Interviewer: What chemical problem does this site pose?

Designer: The target, a Hoeflea response regulator of citrate/malate metabolism, presents oily side chains among acidic and basic ones. A binder has to cover the former while accommodating both kinds of charge. All structures and changes in binding here are predictions, not measurements.

Interviewer: Here is the target: MINTHSILVIEDDETDYDIVRRNFSKVAGHAFEIFHCVNVEDAIDLLSKKSIDLVLLDNHLGPEIDIRASLPRLRKAGYTNPIGILSSDVENETVEQFDSLGGDFRMSKDELDPKAIQFFLNELSKSALPNDCDEDYS

And the starting minibinder: GIEEEEKELKKQHKKLADKIVRKFGYKDYDDFIKKKGKNLTAEELFKLVMKNPDKFTKGDRIEAFLMVERVKKFKALLKAAQ

How do they meet?

Designer: Mainly through the binder's fourth helix. Its I62, F65 and L66 rest on a patch formed by target F105, M107, F119 and F120, while its first helix passes target E91 and E96.

Interviewer: The first step is E8N+K15Q, in that first helix. What happens?

Designer: Predicted affinity is higher, and this becomes the baseline. Binder E8 sits near the acidic target E91 and E96; neutral asparagine still touches E91, presumably without the repulsion. Binder Q15 hydrogen-bonds to target R106, where lysine only grazed E96, and binder K19 gains a salt bridge to target D99. Either mutation could be responsible.

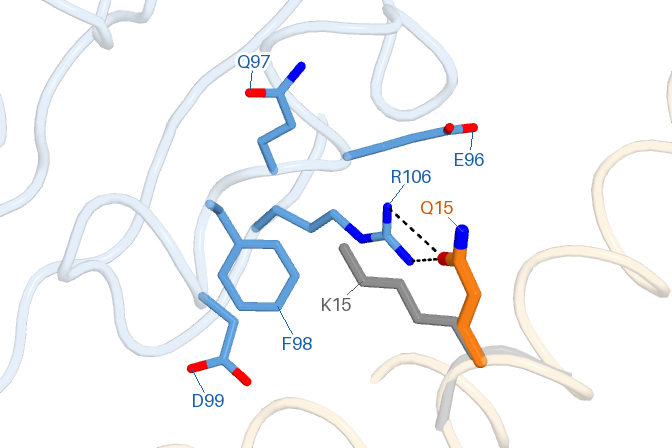
K15Q near target E96, D99 and R106, with the old side chain gray, the new one orange and target residues blue. These views use one predicted model apiece and draw its polar contacts as dashes; the description keeps to bonds found in a majority of the models.

Interviewer: And N8H+R70E?

Designer: A large predicted loss. Histidine adds hydrogen bonds to target V90 and R106. But in the fourth helix, binder R70 gives up its hydrogen bond to the R106 backbone and its salt bridge to target E111, leaving acid facing acid. That reversal is the likelier cause.

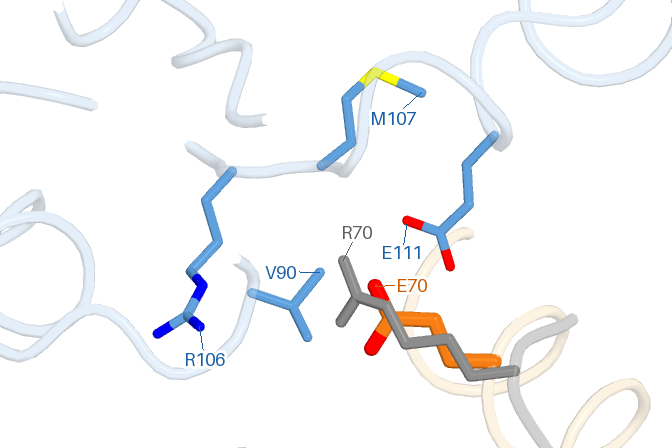
R70E beside target R106 and E111.

Interviewer: What about E63R, also in the fourth helix?

Designer: It is predicted to be beneficial and is carried forward. The glutamate paired with target R106; arginine pairs with target D99 instead, and still lies against F98 and F105. Binder L66 now reaches F105 too. A long, positive side chain appears to suit this spot, where aromatic rings adjoin an acid.

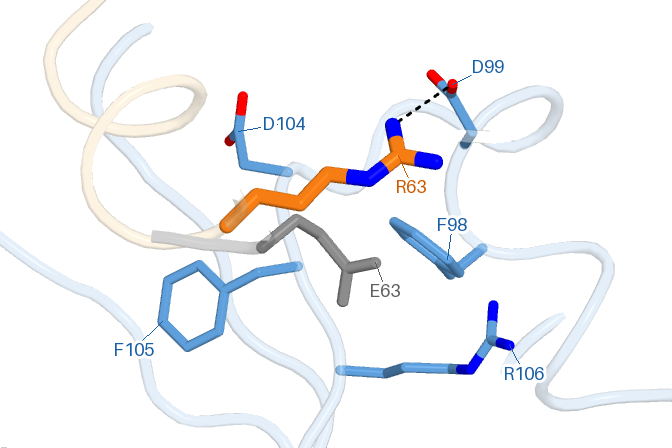
E63R among target F98, D99, F105 and R106.

Interviewer: How does I62A+F65I fare?

Designer: Predicted affinity falls. Both side chains shrink over the oily patch: position 62 loses target F119, and position 65 leaves target A116 for F120, E123 and L124. The binder shifts, breaking its R61 salt bridge to target E123. New contacts with target Y137 apparently do not compensate.

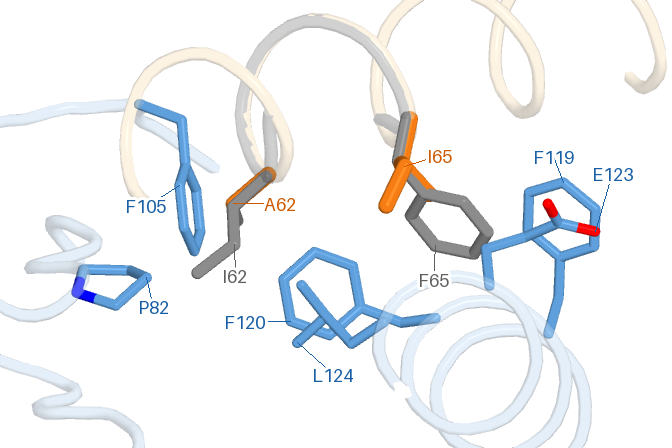
I62A+F65I near target F105, F119 and F120, with the old binder laid onto the new pose.

Interviewer: What does K58E+G59N do, earlier in that helix?

Designer: Predicted affinity is much lower. Position 58 trades packing on target L124 for a hydrogen bond to S127, and asparagine bonds to target D104, which glycine hardly touched. Meanwhile, binder R63 loses target F105 and binder K19 loses target D99. Added bulk or the reversed charge may disturb the fit.

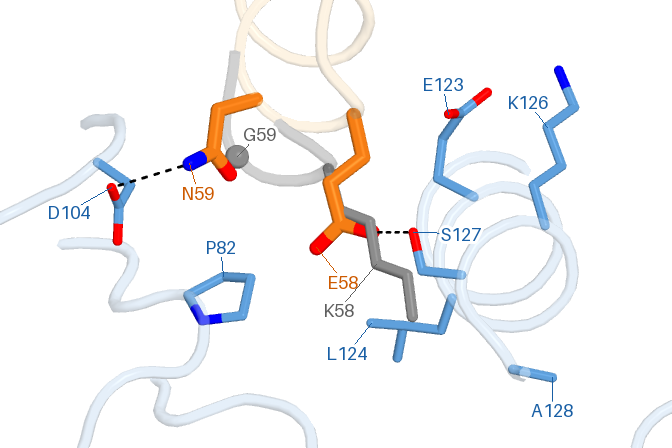
K58E+G59N with target D104, L124 and S127.

Interviewer: And N8L+K58R?

Designer: It is predicted to be neutral, so the baseline stays. Arginine leaves target L124, hydrogen-bonds to N81 and forms a salt bridge with D132. Leucine moves from target E91 to V90, and binder Q12 loses its hydrogen bond to E91. These changes may cancel, or simply matter little.

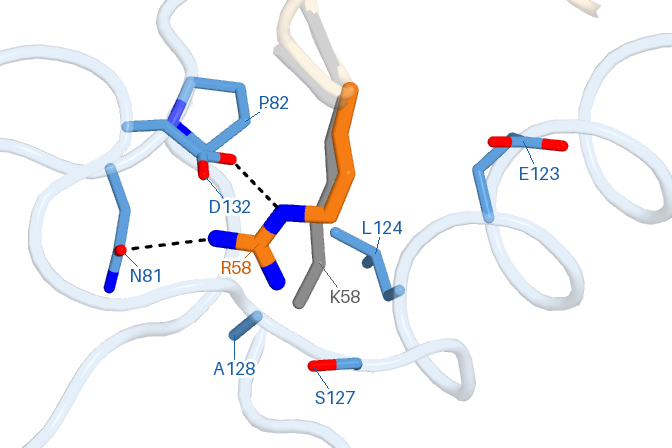
K58R near target N81, L124 and D132.

Interviewer: What comes of N8Y+E69L?

Designer: A predicted loss. Tyrosine rests on target V90, much as leucine did. In the fourth helix, binder E69 had a salt bridge to target K115, which an uncharged leucine cannot make. The pose moves and binder F65 loses target A116. The missing charge pair is a plausible cause, though tyrosine may contribute.

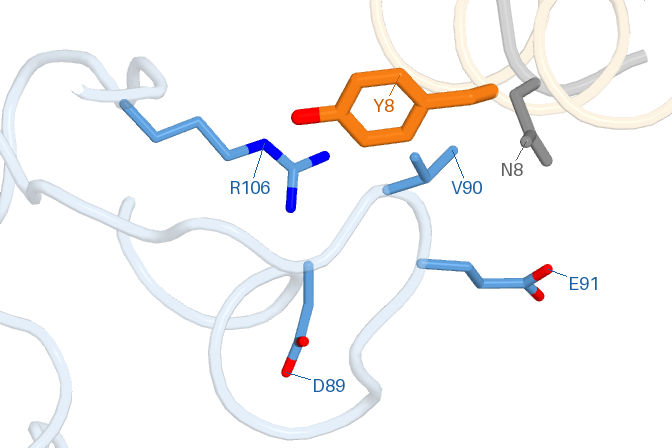
N8Y beside target V90 and E91.

Interviewer: How about F65I+R70T?

Designer: Predicted affinity falls sharply. Isoleucine keeps target F119 but loses A116. Threonine, far shorter than arginine, holds neither target E111 nor the R106 backbone. The binder shifts, and its F46 and I62 both come off target F119. Either mutation could loosen the fit.

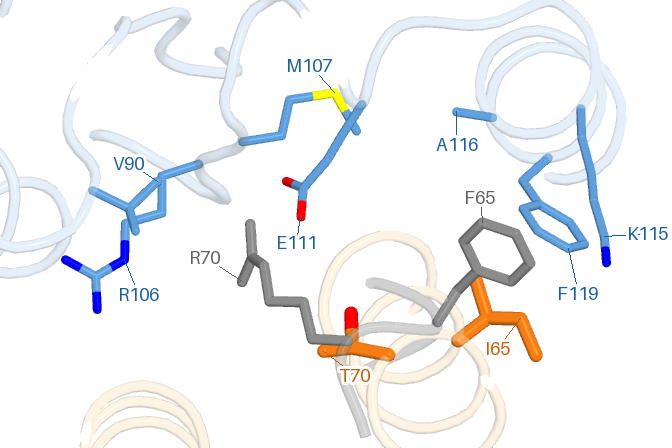
F65I+R70T with target R106, E111, A116 and F119.

Interviewer: What does K73R do, further along the helix?

Designer: Predicted affinity is essentially unchanged, and the lysine stays. Arginine forms a salt bridge with target E111, which lysine only brushed. Binder R70 already pairs with that acid, so another partner perhaps adds little.

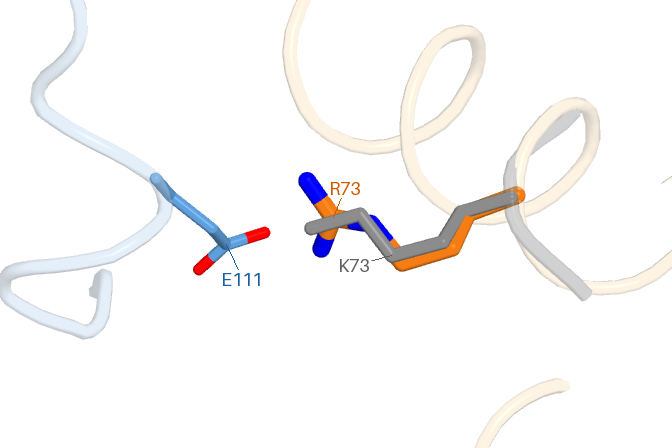
K73R next to target E111.

Interviewer: And I62T+F65D?

Designer: This step is predicted to be strongly deleterious. No reliable pose emerges, so the new contacts are unknown. The original residues cover target F105, A116, F119 and F120, and burying a hydroxyl and a carboxylate there would probably cost water interactions that the patch cannot replace.

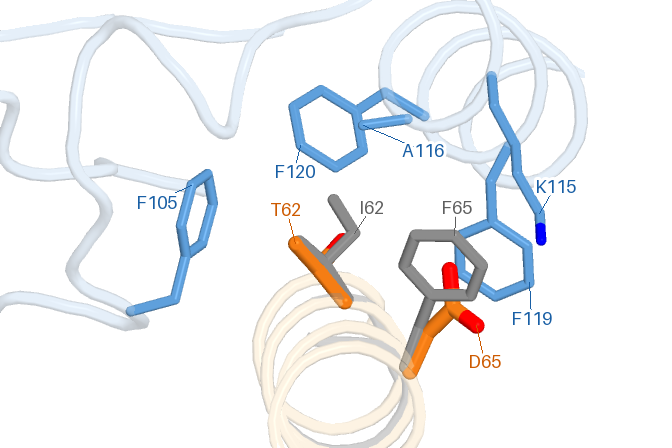
I62T+F65D near target F105, A116, F119 and F120, with the variant laid onto the earlier design's pose.

Interviewer: What follows from R63S+R70G?

Designer: Predicted affinity is far lower. Serine gives up the salt bridge to target D99 and the packing on F98, and barely reaches F105. Glycine loses the bonds to target E111 and R106, and may weaken the helix as well. The pose shifts, and neither mutation can be blamed alone.

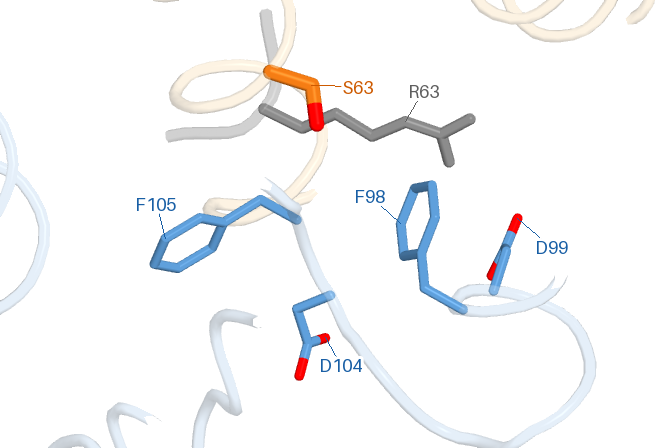
R63S facing target F98, D99 and F105.

Interviewer: What about I62L+L66I?

Designer: There is no real predicted change, and the baseline stands. Binder L62 keeps the isoleucine's aromatic partners and adds target P82 and E123. Binder I66 keeps target F105 and M107 and adds F120, while binder R61 packs less on target E123. The patch seems to tolerate reshaped hydrocarbon of equal size here.

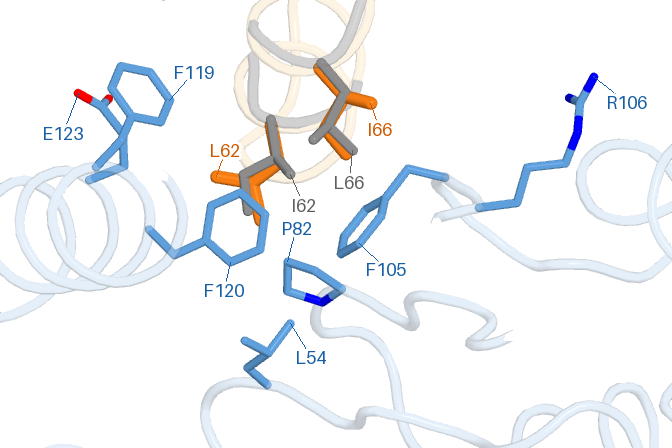
I62L+L66I against target P82, F105, F119 and F120.

Interviewer: And I62L+L66V?

Designer: Again, this is predicted to be neutral and is not kept. Binder L62 sits as it did in the previous step. The smaller valine loses target F105 but holds M107 and touches F120, suggesting that position 66 has some latitude in size.

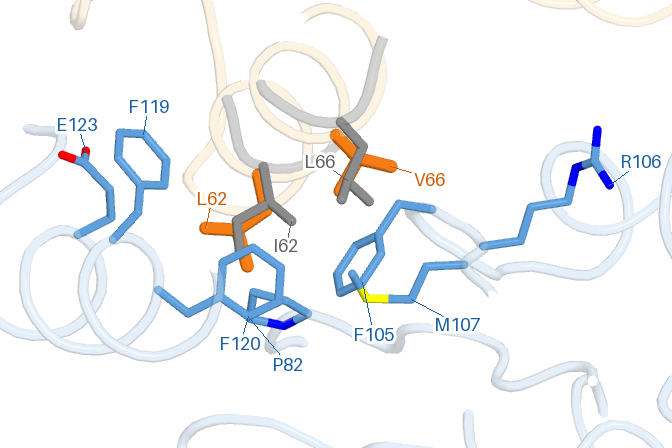
I62L+L66V with target F105, M107 and F120.

Interviewer: How does I62K+L66P turn out?

Designer: As a large predicted loss, with no trustworthy pose to inspect. Lysine would bring a charge to the target phenylalanines that isoleucine covers. Proline would replace the leucine on target F105 and M107 and break a backbone hydrogen bond within the helix. Either could explain it.

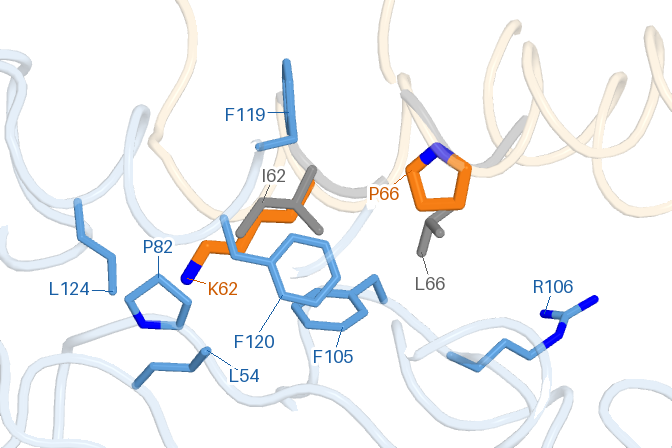
I62K+L66P near target F105, F119 and F120, with the variant laid onto the earlier design's pose.

Interviewer: What does F65L do by itself?

Designer: Predicted affinity is lower. Leucine still meets target F119 but loses A116, and the binder shifts. As the only mutation, it suggests that being hydrophobic is not enough here: the broad ring seems to span a surface that leucine cannot. That fits the earlier isoleucine variants too.

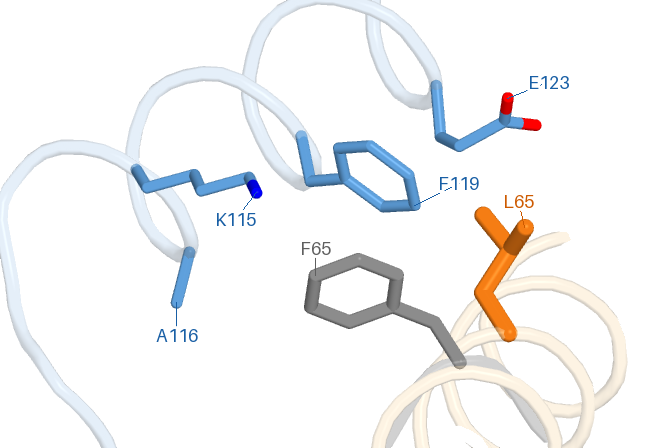
F65L beside target A116 and F119.

Interviewer: And K23R+I62M?

Designer: Predicted affinity rises, making this the baseline. Position 23, in the first helix, has no lasting target contact with either residue. Methionine keeps target F105 and F120, releases F119 and reaches P82 and L124, while binder L66 gains target F120. Its flexible, unbranched chain probably fits the patch better, though it is never tried without K23R.

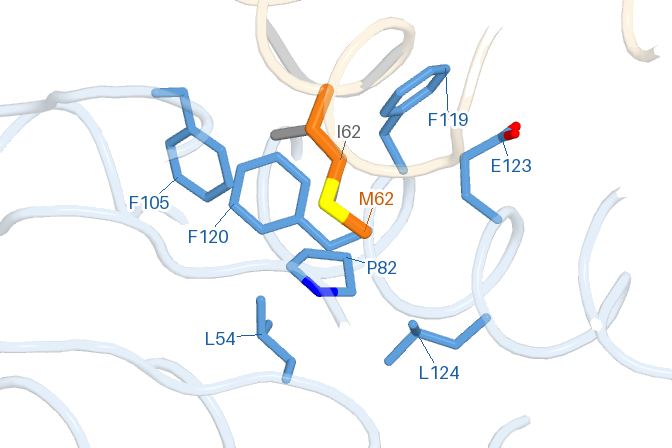
I62M among target P82, F105, F120 and L124.

Interviewer: Which design comes out best overall?

Designer: That one, carrying E8N+K15Q+K23R+I62M+E63R. Its predicted affinity is far higher than at the start, and its interface is modelled with confidence.

Its sequence is: GIEEEEKNLKKQHKQLADKIVRRFGYKDYDDFIKKKGKNLTAEELFKLVMKNPDKFTKGDRMRAFLMVERVKKFKALLKAAQ

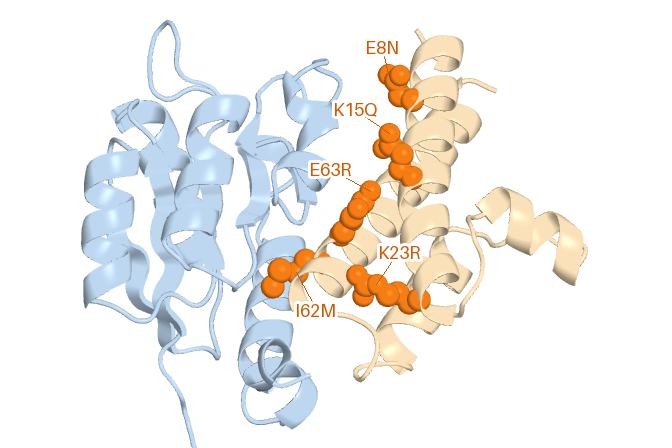
The final complex, with the target pale blue, the binder pale orange and side chains that differ from the start as orange spheres.

Interviewer: So what does this target want from a binder?

Designer: The predictions favor an intact helix with a hydrophobic center: methionine at 62 against target F105, F120 and L124, phenylalanine at 65 across target A116 and F119, and an aliphatic residue at 66 on target M107.

Around that center, they favor matched charges: binder R63 with target D99, binder R70 with target E111 and the R106 backbone, and probably binder E69 with target K115. A neutral residue at binder position 8 seems to suit target E91. Apart from R63 and F65, these preferences rest on combined mutations.

They disfavor losing the ring at 65, shortening or reversing the charge of R70, putting polar residues or proline in the center, and pairing an acid at 58 with added bulk at 59. Extra salt bridges at the edge bring no predicted gain in the variants tried.